# Editing an antibody Fv against an actinomycete cupin

Our target is a cupin from Actinomycetes: MATTPAIPADSIRVGDSRTLRFEGAPHGSNVSFFLVTSGPGQGPGLHRHPYDETWTILEGEATIVVGEDSFVARAGDTAVAPADAWHRFTNTGTGTLRIVCIHASPVMIQEFAEQS

Our starting Fv, numbered sequentially along each chain: VH: EVKLHQSGAELVNPGASVKISCKAPGYDLTYVFLEWVKQRPGHGLEWIGEIVPGFGKANYNEKFKDKATFTADTSSNTAYMQLSSLTSDDSAVYYCAKYPFDYWGQGTTVTVSS VL: DIELTQSPSSMYASLGERVTITCKASQDVFELFNWFQQKPGKSPKTLIYHADKLEDGVPSRFSGSGSGQDYSLIISSLEFEDMGIYYCLQGWDLPYTFGGGTKLELK

Computed backbone of the complex, before any changes:
């Protein structure tokens, strides 16, 4: 069987940022992810997916909200937002947050609670 | 702008099934949360459930899990709700709507004959 | 299930009057809350979403407010075309639930 070459990080970079966006469908993968790099105070607003999302913190710390629960996650920690649960995270540390956000779907589907 | 169009009224016998369609010309339903709602005279509005057509996952109100089945055909941009084993309690107007319920279909009246 | 208690169930009001309809949720619904108007024979028409956001094309005399468990729909100056039935909805937790409705009639 033929091997699939590695996908270069630059080919999935979001704009000029260090954040990467991988969508699985074009590559035959059943998952998608963001590898987010963000500064203090940054993070997505409240949103939901029809699938679960798993976070793994690589560097820094984040305050994560899932439904009515709020908690802090730090490097090495893993957390899950179940399907349909409203969630968000914010870099509440003083340095860089690096966090992998794994979507259990080959296509990213998001509905945000607030208009733009 | 989303405009939802539903199939027409149904007059059906008890015990039969009916399939209601919902489509949005000019707006892709594939990755939206599409909601189904029941309205009976004097009983207000009840949420039946939802589907994301292109993902295929449905969430059902427990009250309706044995009554309603959601499907979708993304190639025709059409979602469907099938109601089975119809009784007089199923006589109602049925709506599709897009989350956050900002756009509604015109409704489909189902009448189960006695 | 989250219960929505909508008040009043019916009311009479005069043209030009300020009308307030309330809805109380059995738990916090985090402003994921909608208001609809329904006229006889018609589908519901969305007035307010996300507690206080006015839907495009809805007259500015309509407004929404609230947080936590307590939400209100306000018509600042009633017009003849505002007669109908009003419903609230919480869109926070499954199953989504509606209030029992408020029938608004001209005095």
């Amino acid at each position: 069987m033929a091997t699939t070459p590695a996908i270069p990080a630059d080919s999935i970079r979001v704009g000029d940022s260090r954040t990467l966006r991988f969508e699985g469908a074009p590559h035959g993968s059943n998952v998608s992810f963001f590898l987010v790099t963000s500064g203090p105070g940054q993070g997505p607003g409240l949103h939901r997916h029809p699938y679960d999302e798993t976070w793994t913190i690589l560097e820094g710390e984040a305050t994560i909200v899932v439904g009515e629960d709020s908690f802090v996650a730090r490097a090495g920690d893993t957390a899950v937002a179940p399907a349909d649960a409203w969630h968000r995270f914010t870099n509440t540390g003083t340095g860089t947050l690096r966090i992998v956000c794994i979507h259990a779907s080959p296509v990213m589907i998001q509905e945000f609670a607030e208009q733009s | 702008e989303v405009k939802l169009h539903q199939s027409g009224a149904e007059l059906v016998n008890p015990g039969a099934s009916v399939k209601i369609s919902c489509k949005a010309p000019g707006y892709d339903l594939t990755y939206v949360f599409l909601e189904w709602v029941k309205q009976r005279p004097g009983h207000g509005l009840e949420w039946i459930g939802e589907i994301v057509p292109g993902f295929g996952k449905a969430n059902y109100n427990e009250k309706f899990k044995d009554k309603a089945t959601f499907t979708a055909d993304t190639s025709s941009n059409t979602a469907y709700m099938q109601l089975s084993s119809l009784t007089s309690d199923d006589s109602a107007v049925y709506y599709c709507a897009k989350y956050p319920f900002d756009y509604w279909g015109q409704g489909t009246t189902v009448t189960v004959s006695s | 299930d989250i219960e929505l208690t909508q008040s009043p169930s019916s009311m009479y009001a005069s043209l030009g009057e300020r009308v307030t309809i309330t809805c109380k949720a059995s738990q916090d619904v985090f402003e994921l809350f909608n208001w609809f108007q329904q006229k006889p024979g018609k589908s519901p028409k969305t007035l307010i979403y996300h507690a206080d956001k006015l839907e495009d094309g809805v007259p500015s005399r309509f407004s929404g407010s609230g947080s936590g468990q307590d939400y209100s729909l306000i018509i600042s100056s009633l017009e003849f075309e505002d007669m109908g039935i009003y419903y609230c909805l919480q869109g926070w937790d499954l199953p989504y639930t509606f209030g029992g409705g408020t029938k608004l009639e001209l005095k």

Nothing here has been made or tested, so every structure and binding effect is a prediction.

## Design 1: VH F55L + VL F30L

We begin by replacing two rings with leucine. VH Phe55, in CDR-H2, rests on target Pro50, Tyr51, Ser105 and Ile109, and VL Phe30, in CDR-L1, on target Glu68.

The predicted change in binding is a large decrease. No reliable pose emerges, so we cannot tell which ring is missed.

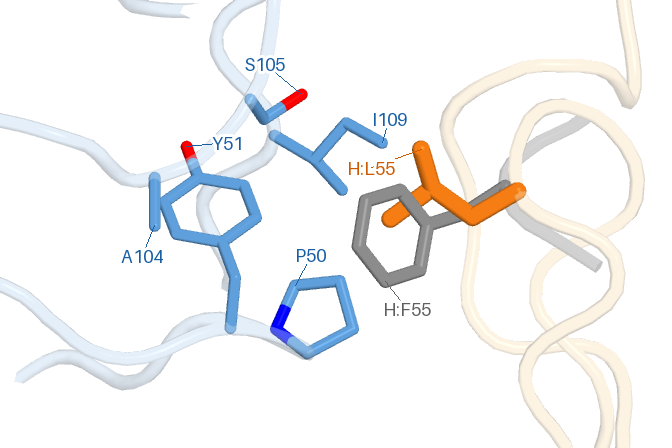
VH F55L near target Pro50, Tyr51 and Ile109, with the old side chain gray, the new one orange and the target blue. In every panel, a dashed line is a polar contact in that particular model; a bond that most other predictions lack is treated as absent in the text.

## Design 2: VH F55L + Y99S

Now the same leucine comes with an edit to VH Tyr99, which lies against target Trp86 and Glu111.

Binding is predicted to be better, and this becomes the running best. Leu55 keeps target Pro50 and Ile109, while Ser99 hydrogen-bonds to Glu111. VH Glu35 gains a salt bridge to target Arg48, and the VL Gly91 backbone bonds to Trp86. Perhaps removing bulk lets the surfaces settle together.

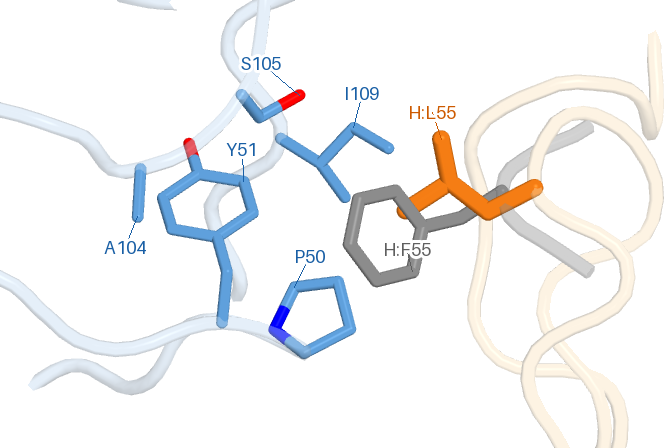
VH F55L beside target Pro50, Tyr51 and Ile109.

## Design 3: VH F33L + VL L32R

VH Phe33 spans target Arg48, His49, Pro50 and Glu111. VL Leu32 touches target Leu46, Trp86 and Ala113.

Modelled binding moves sharply downward, with no credible pose. Losing a central ring could explain it, as could forcing a charge into a hydrophobic patch.

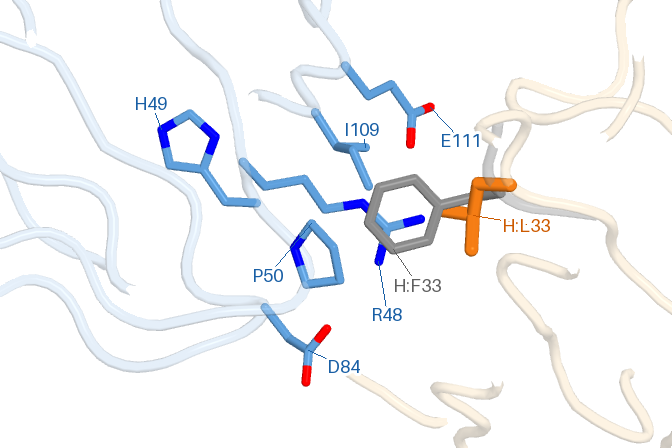
VH F33L, overlaid on the earlier pose, near target Arg48, His49, Pro50 and Glu111.

## Design 4: VH Y31L + VL Y96F

VH Tyr31 covers target Val107 and Ile109, and VL Tyr96 hydrogen-bonds to target Arg48.

With these edits, we expect the running best to be roughly matched as a binder, so it stays. Leu31 retains Ile109, and Phe96 leans on Arg48. Apparently neither hydroxyl is essential.

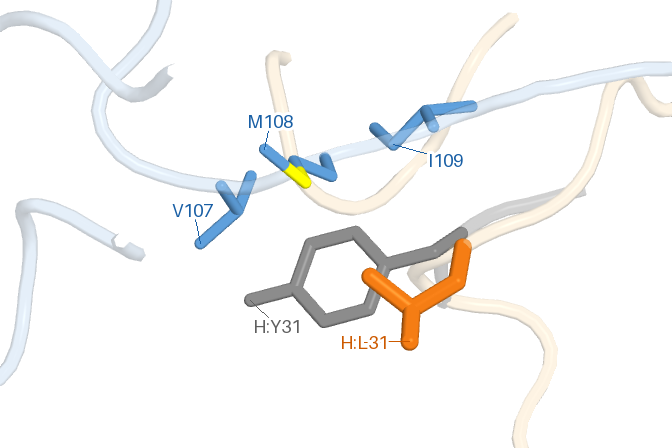
VH Y31L beside target Val107, Met108 and Ile109.

## Design 5: VH S99T + VL F30N

Recall that VH Ser99 bonds to target Glu111, and VL Phe30 lies against target Glu68.

Here the computed strength of binding shrinks. Thr99 keeps the hydrogen bond, but Asn30 finds no lasting partner. I suspect the lost ring, though threonine's extra methyl could also matter.

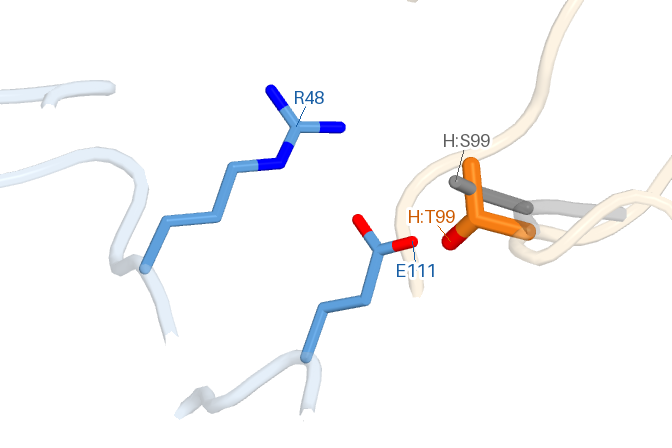
VH S99T near target Arg48 and Glu111.

## Design 6: VL W92F + Y96F

Over in CDR-L3, Trp92 touches target Gly67, Glu68 and Trp86, and its backbone bonds to Trp86. Tyr96 still bonds to target Arg48.

The predicted change in binding is an increase, and both edits go forward. Phe92 loses the packing against Trp86 but keeps the rest. Phe96 rests on Arg48, and VL His50 gains a hydrogen bond to target Glu114. Since Y96F also appeared in the neutral Design 4, the smaller ring at 92 may be helping, but neither edit is tried alone.

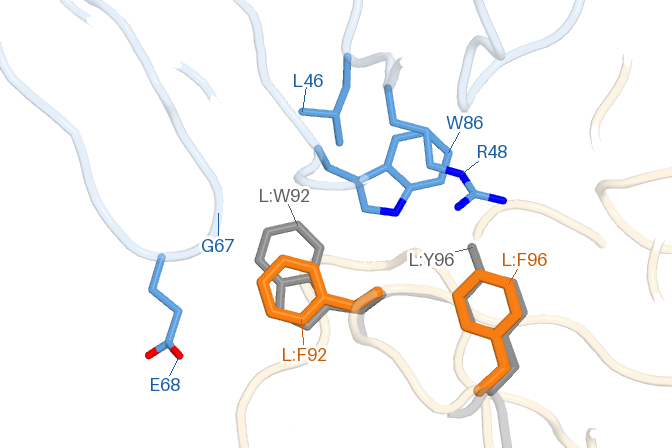
VL W92F + Y96F among target Arg48, Gly67, Glu68 and Trp86.

## Design 7: VH P100Q + VL F30Y

VH Pro100, in CDR-H3, only grazes target Glu111 and Gln115. VL Phe30 sits on target Glu68.

Predicted binding is about equivalent, so we keep the running best. Tyr30 preserves the ring contact. Gln100 bonds through its backbone to target Glu111 and also bonds to the Phe112 backbone, but VH Ser99 loses its hydrogen bond. Those changes may cancel.

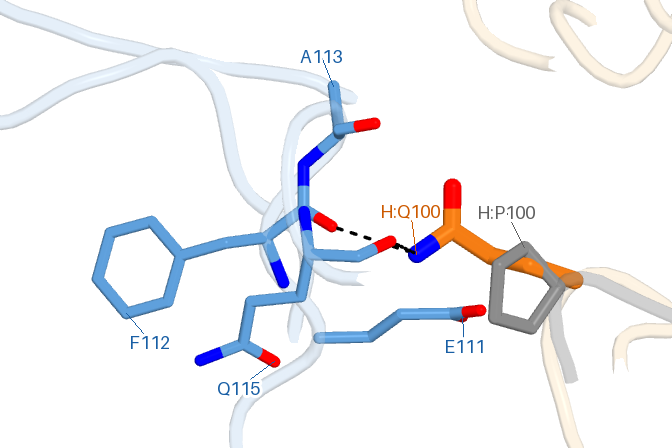
VH P100Q beside target Glu111, Phe112 and Ala113.

## Design 8: VH K57W + D102S

VH Lys57 forms a salt bridge with target Asp84 and a hydrogen bond to the Pro50 backbone. VH Asp102 just brushes target Gln115.

In the model, binding moves steeply downward. The pose shifts, Trp57 lies on target Pro50 and Tyr51, and VH Leu55 loses Pro50. Ser102 makes no stable contact. The likelier cause is at 57, where tryptophan replaces neither of lysine's polar links.

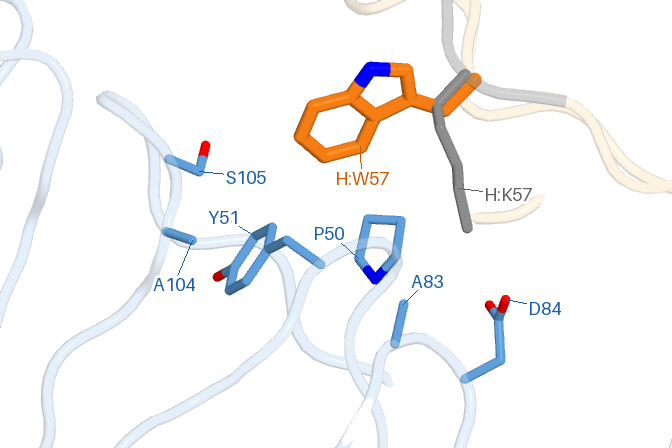
VH K57W near target Pro50, Tyr51 and Asp84.

## Design 9: VH P100H + VL Q27N

Both residues make marginal contacts, VH Pro100 with target Glu111 and Gln115, and VL Gln27 with target Glu68.

This design is expected to bind about as well as the running best, which stays. Asn27 remains peripheral. His100 reaches target Trp86 and bonds through its backbone to Glu111, but VH Ser99 again loses its bond, and VH Glu35 sits near that same negative charge. It looks like another even trade.

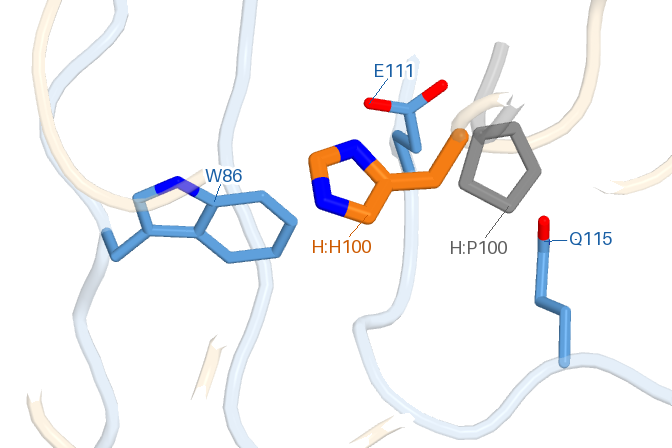
VH P100H beside target Trp86, Glu111 and Gln115.

## Design 10: VL F30H + Y49T

We return to VL Phe30, on target Glu68, together with framework Tyr49, which skims target Ala113 and Gln115.

Computed binding holds about steady, and neither edit is kept. Thr49 has no consistent contact, while His30 and VL Gln27 both hydrogen-bond to Glu68. A polar ring seems an acceptable substitute at 30.

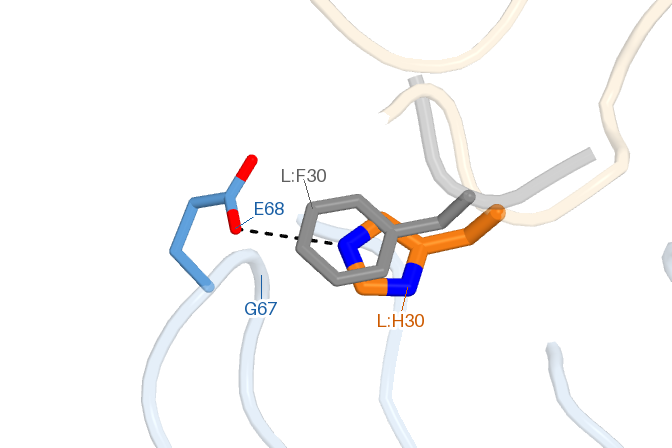
VL F30H beside target Gly67 and Glu68.

## Design 11: VH Y31E + S99Y

VH Tyr31 sits on target Val107 and Ile109, and VH Ser99 bonds to target Glu111.

The prediction is a large decrease in binding, with no dependable pose. Glutamate is a poor chemical match for that hydrophobic patch. The starting design accommodated Tyr99, though its bulk may suit this edited interface less well.

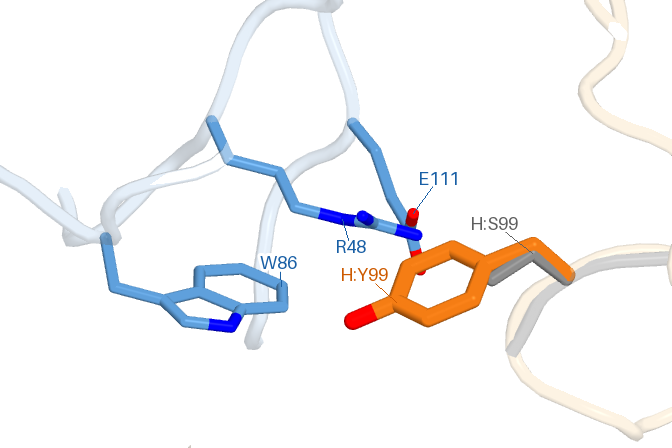
VH S99Y, overlaid on the earlier pose, near target Arg48, Trp86 and Glu111.

## Design 12: VH P100K + VL L94F

VH Pro100 still sits at the edge of target Glu111 and Gln115, while VL Leu94 touches target Asp84.

Modelled binding comes out better, giving us a new running best. Phe94 stays on Asp84. Lys100 lies along target Glu111 and Ala113, bonding through its backbone to Glu111 and also to the Gln115 backbone. VH Ser99 loses its bond once more.

Glutamine and histidine made the Glu111 bond without a net gain. Lysine's reach and charge may suit this acidic stretch, or Phe94 may supply the benefit.

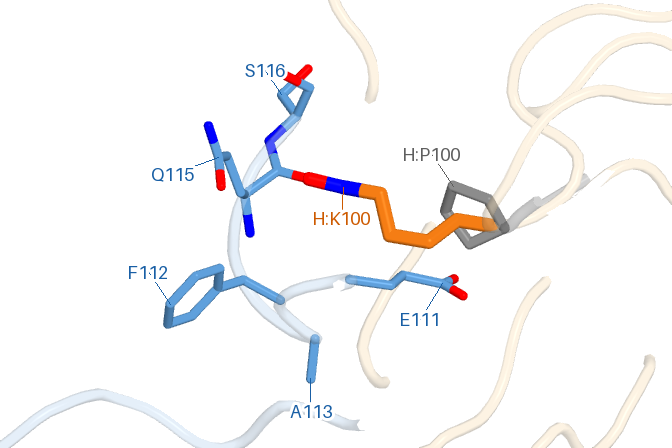
VH P100K beside target Glu111, Ala113 and Gln115.

## Design 13: VH N59Y + VL F94K

Both positions face target Asp84. VH Asn59 hydrogen-bonds to it, and VL Phe94 presses against it.

Predicted binding moves downward. Lys94 forms a salt bridge with Asp84 but approaches the positive target Arg48. Meanwhile VH Lys57 loses its own bridge, and Tyr59 hardly reaches Asp84. The new charge pair seems to come at the expense of a better arrangement.

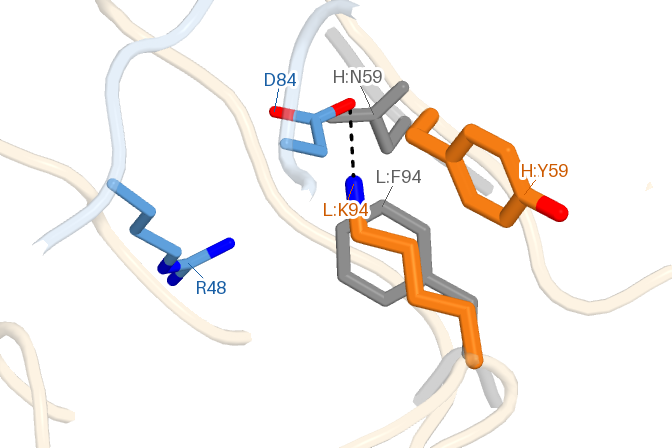
VL F94K + VH N59Y near target Arg48 and Asp84.

## Design 14: VH Y31R + F33S

In CDR-H1, Tyr31 now touches target Val107, and Phe33 spans target Arg48, His49, Pro50, Ile109 and Glu111.

We expect the running best to be by far the better binder. Arg31 gains a salt bridge to target Glu23, though close to Arg21. Ser33 holds no lasting contact, VH Glu35 loses its bridge to target Arg48, and VH Val52 and Leu55 lose Ile109. This suggests that Phe33 supports its neighbors too.

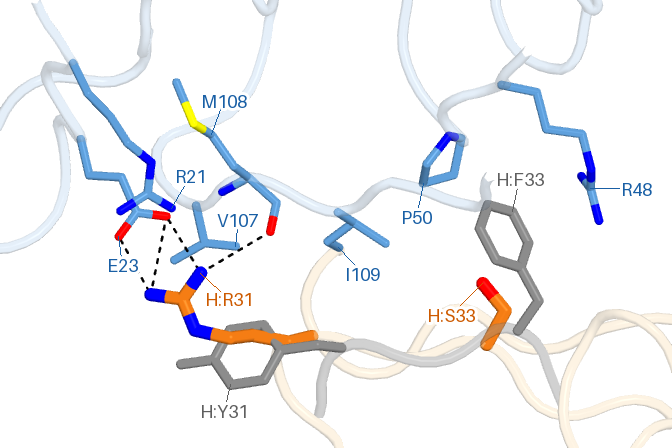
VH Y31R + F33S near target Glu23, Arg48, Pro50 and Ile109.

## Design 15: VL F30L + F96Y

VL Phe30 rests on target Glu68, and VL Phe96 now makes only a glancing contact with target Arg48.

The computed strength of binding shrinks. Tyr96 restores the hydrogen bond to Arg48, while Leu30 leaves Glu68 and merely grazes target Leu46 and Gly67. Every design lacking a ring at 30 has fared worse, which points there, although each carries a second edit.

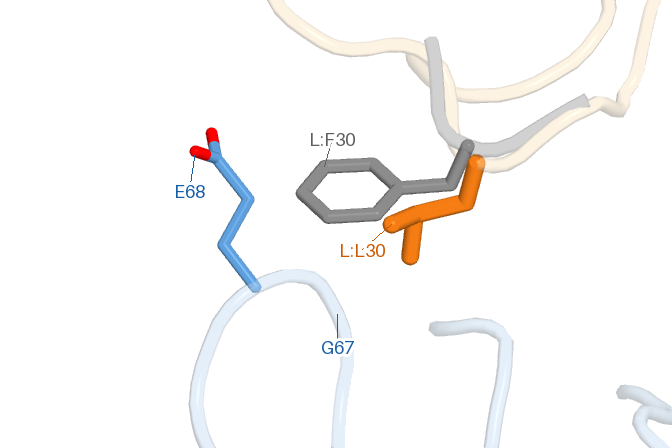
VL F30L near target Gly67 and Glu68.

## What this target wants

The overall best is Design 12, carrying VH F55L + Y99S + P100K and VL W92F + L94F + Y96F. It has a confidently modelled interface and is predicted to bind far better than the start.

Its sequence: VH: EVKLHQSGAELVNPGASVKISCKAPGYDLTYVFLEWVKQRPGHGLEWIGEIVPGLGKANYNEKFKDKATFTADTSSNTAYMQLSSLTSDDSAVYYCAKSKFDYWGQGTTVTVSS VL: DIELTQSPSSMYASLGERVTITCKASQDVFELFNWFQQKPGKSPKTLIYHADKLEDGVPSRFSGSGSGQDYSLIISSLEFEDMGIYYCLQGFDFPFTFGGGTKLELK

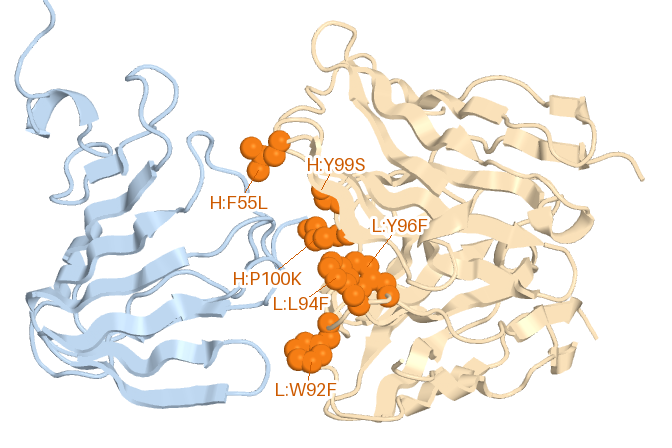
The final complex, with the target pale blue, the binder pale orange and the changed side chains as orange spheres.

Remembering that the edits all came in pairs, what do the predictions favor? First, hydrophobic cover over target Pro50, Val107 and Ile109, with phenylalanine at VH 33, leucine sufficient at VH 55, and tyrosine or leucine at VH 31. Second, a polar network, with VH Glu35 and Glu50 on target Arg48, and VH Lys57 and Asn59 on target Asp84.

Near target Glu111, they favor a small serine at VH 99 and a long lysine at VH 100. Around target Glu68 and Trp86, they favor a ring at VL 30 and leucine at VL 32, with phenylalanines at VL 92, 94 and 96 completing that face.

They argue against shrinking VH Phe33, removing the ring at VL 30, placing charges on the hydrophobic patches, and disturbing the partners of target Asp84.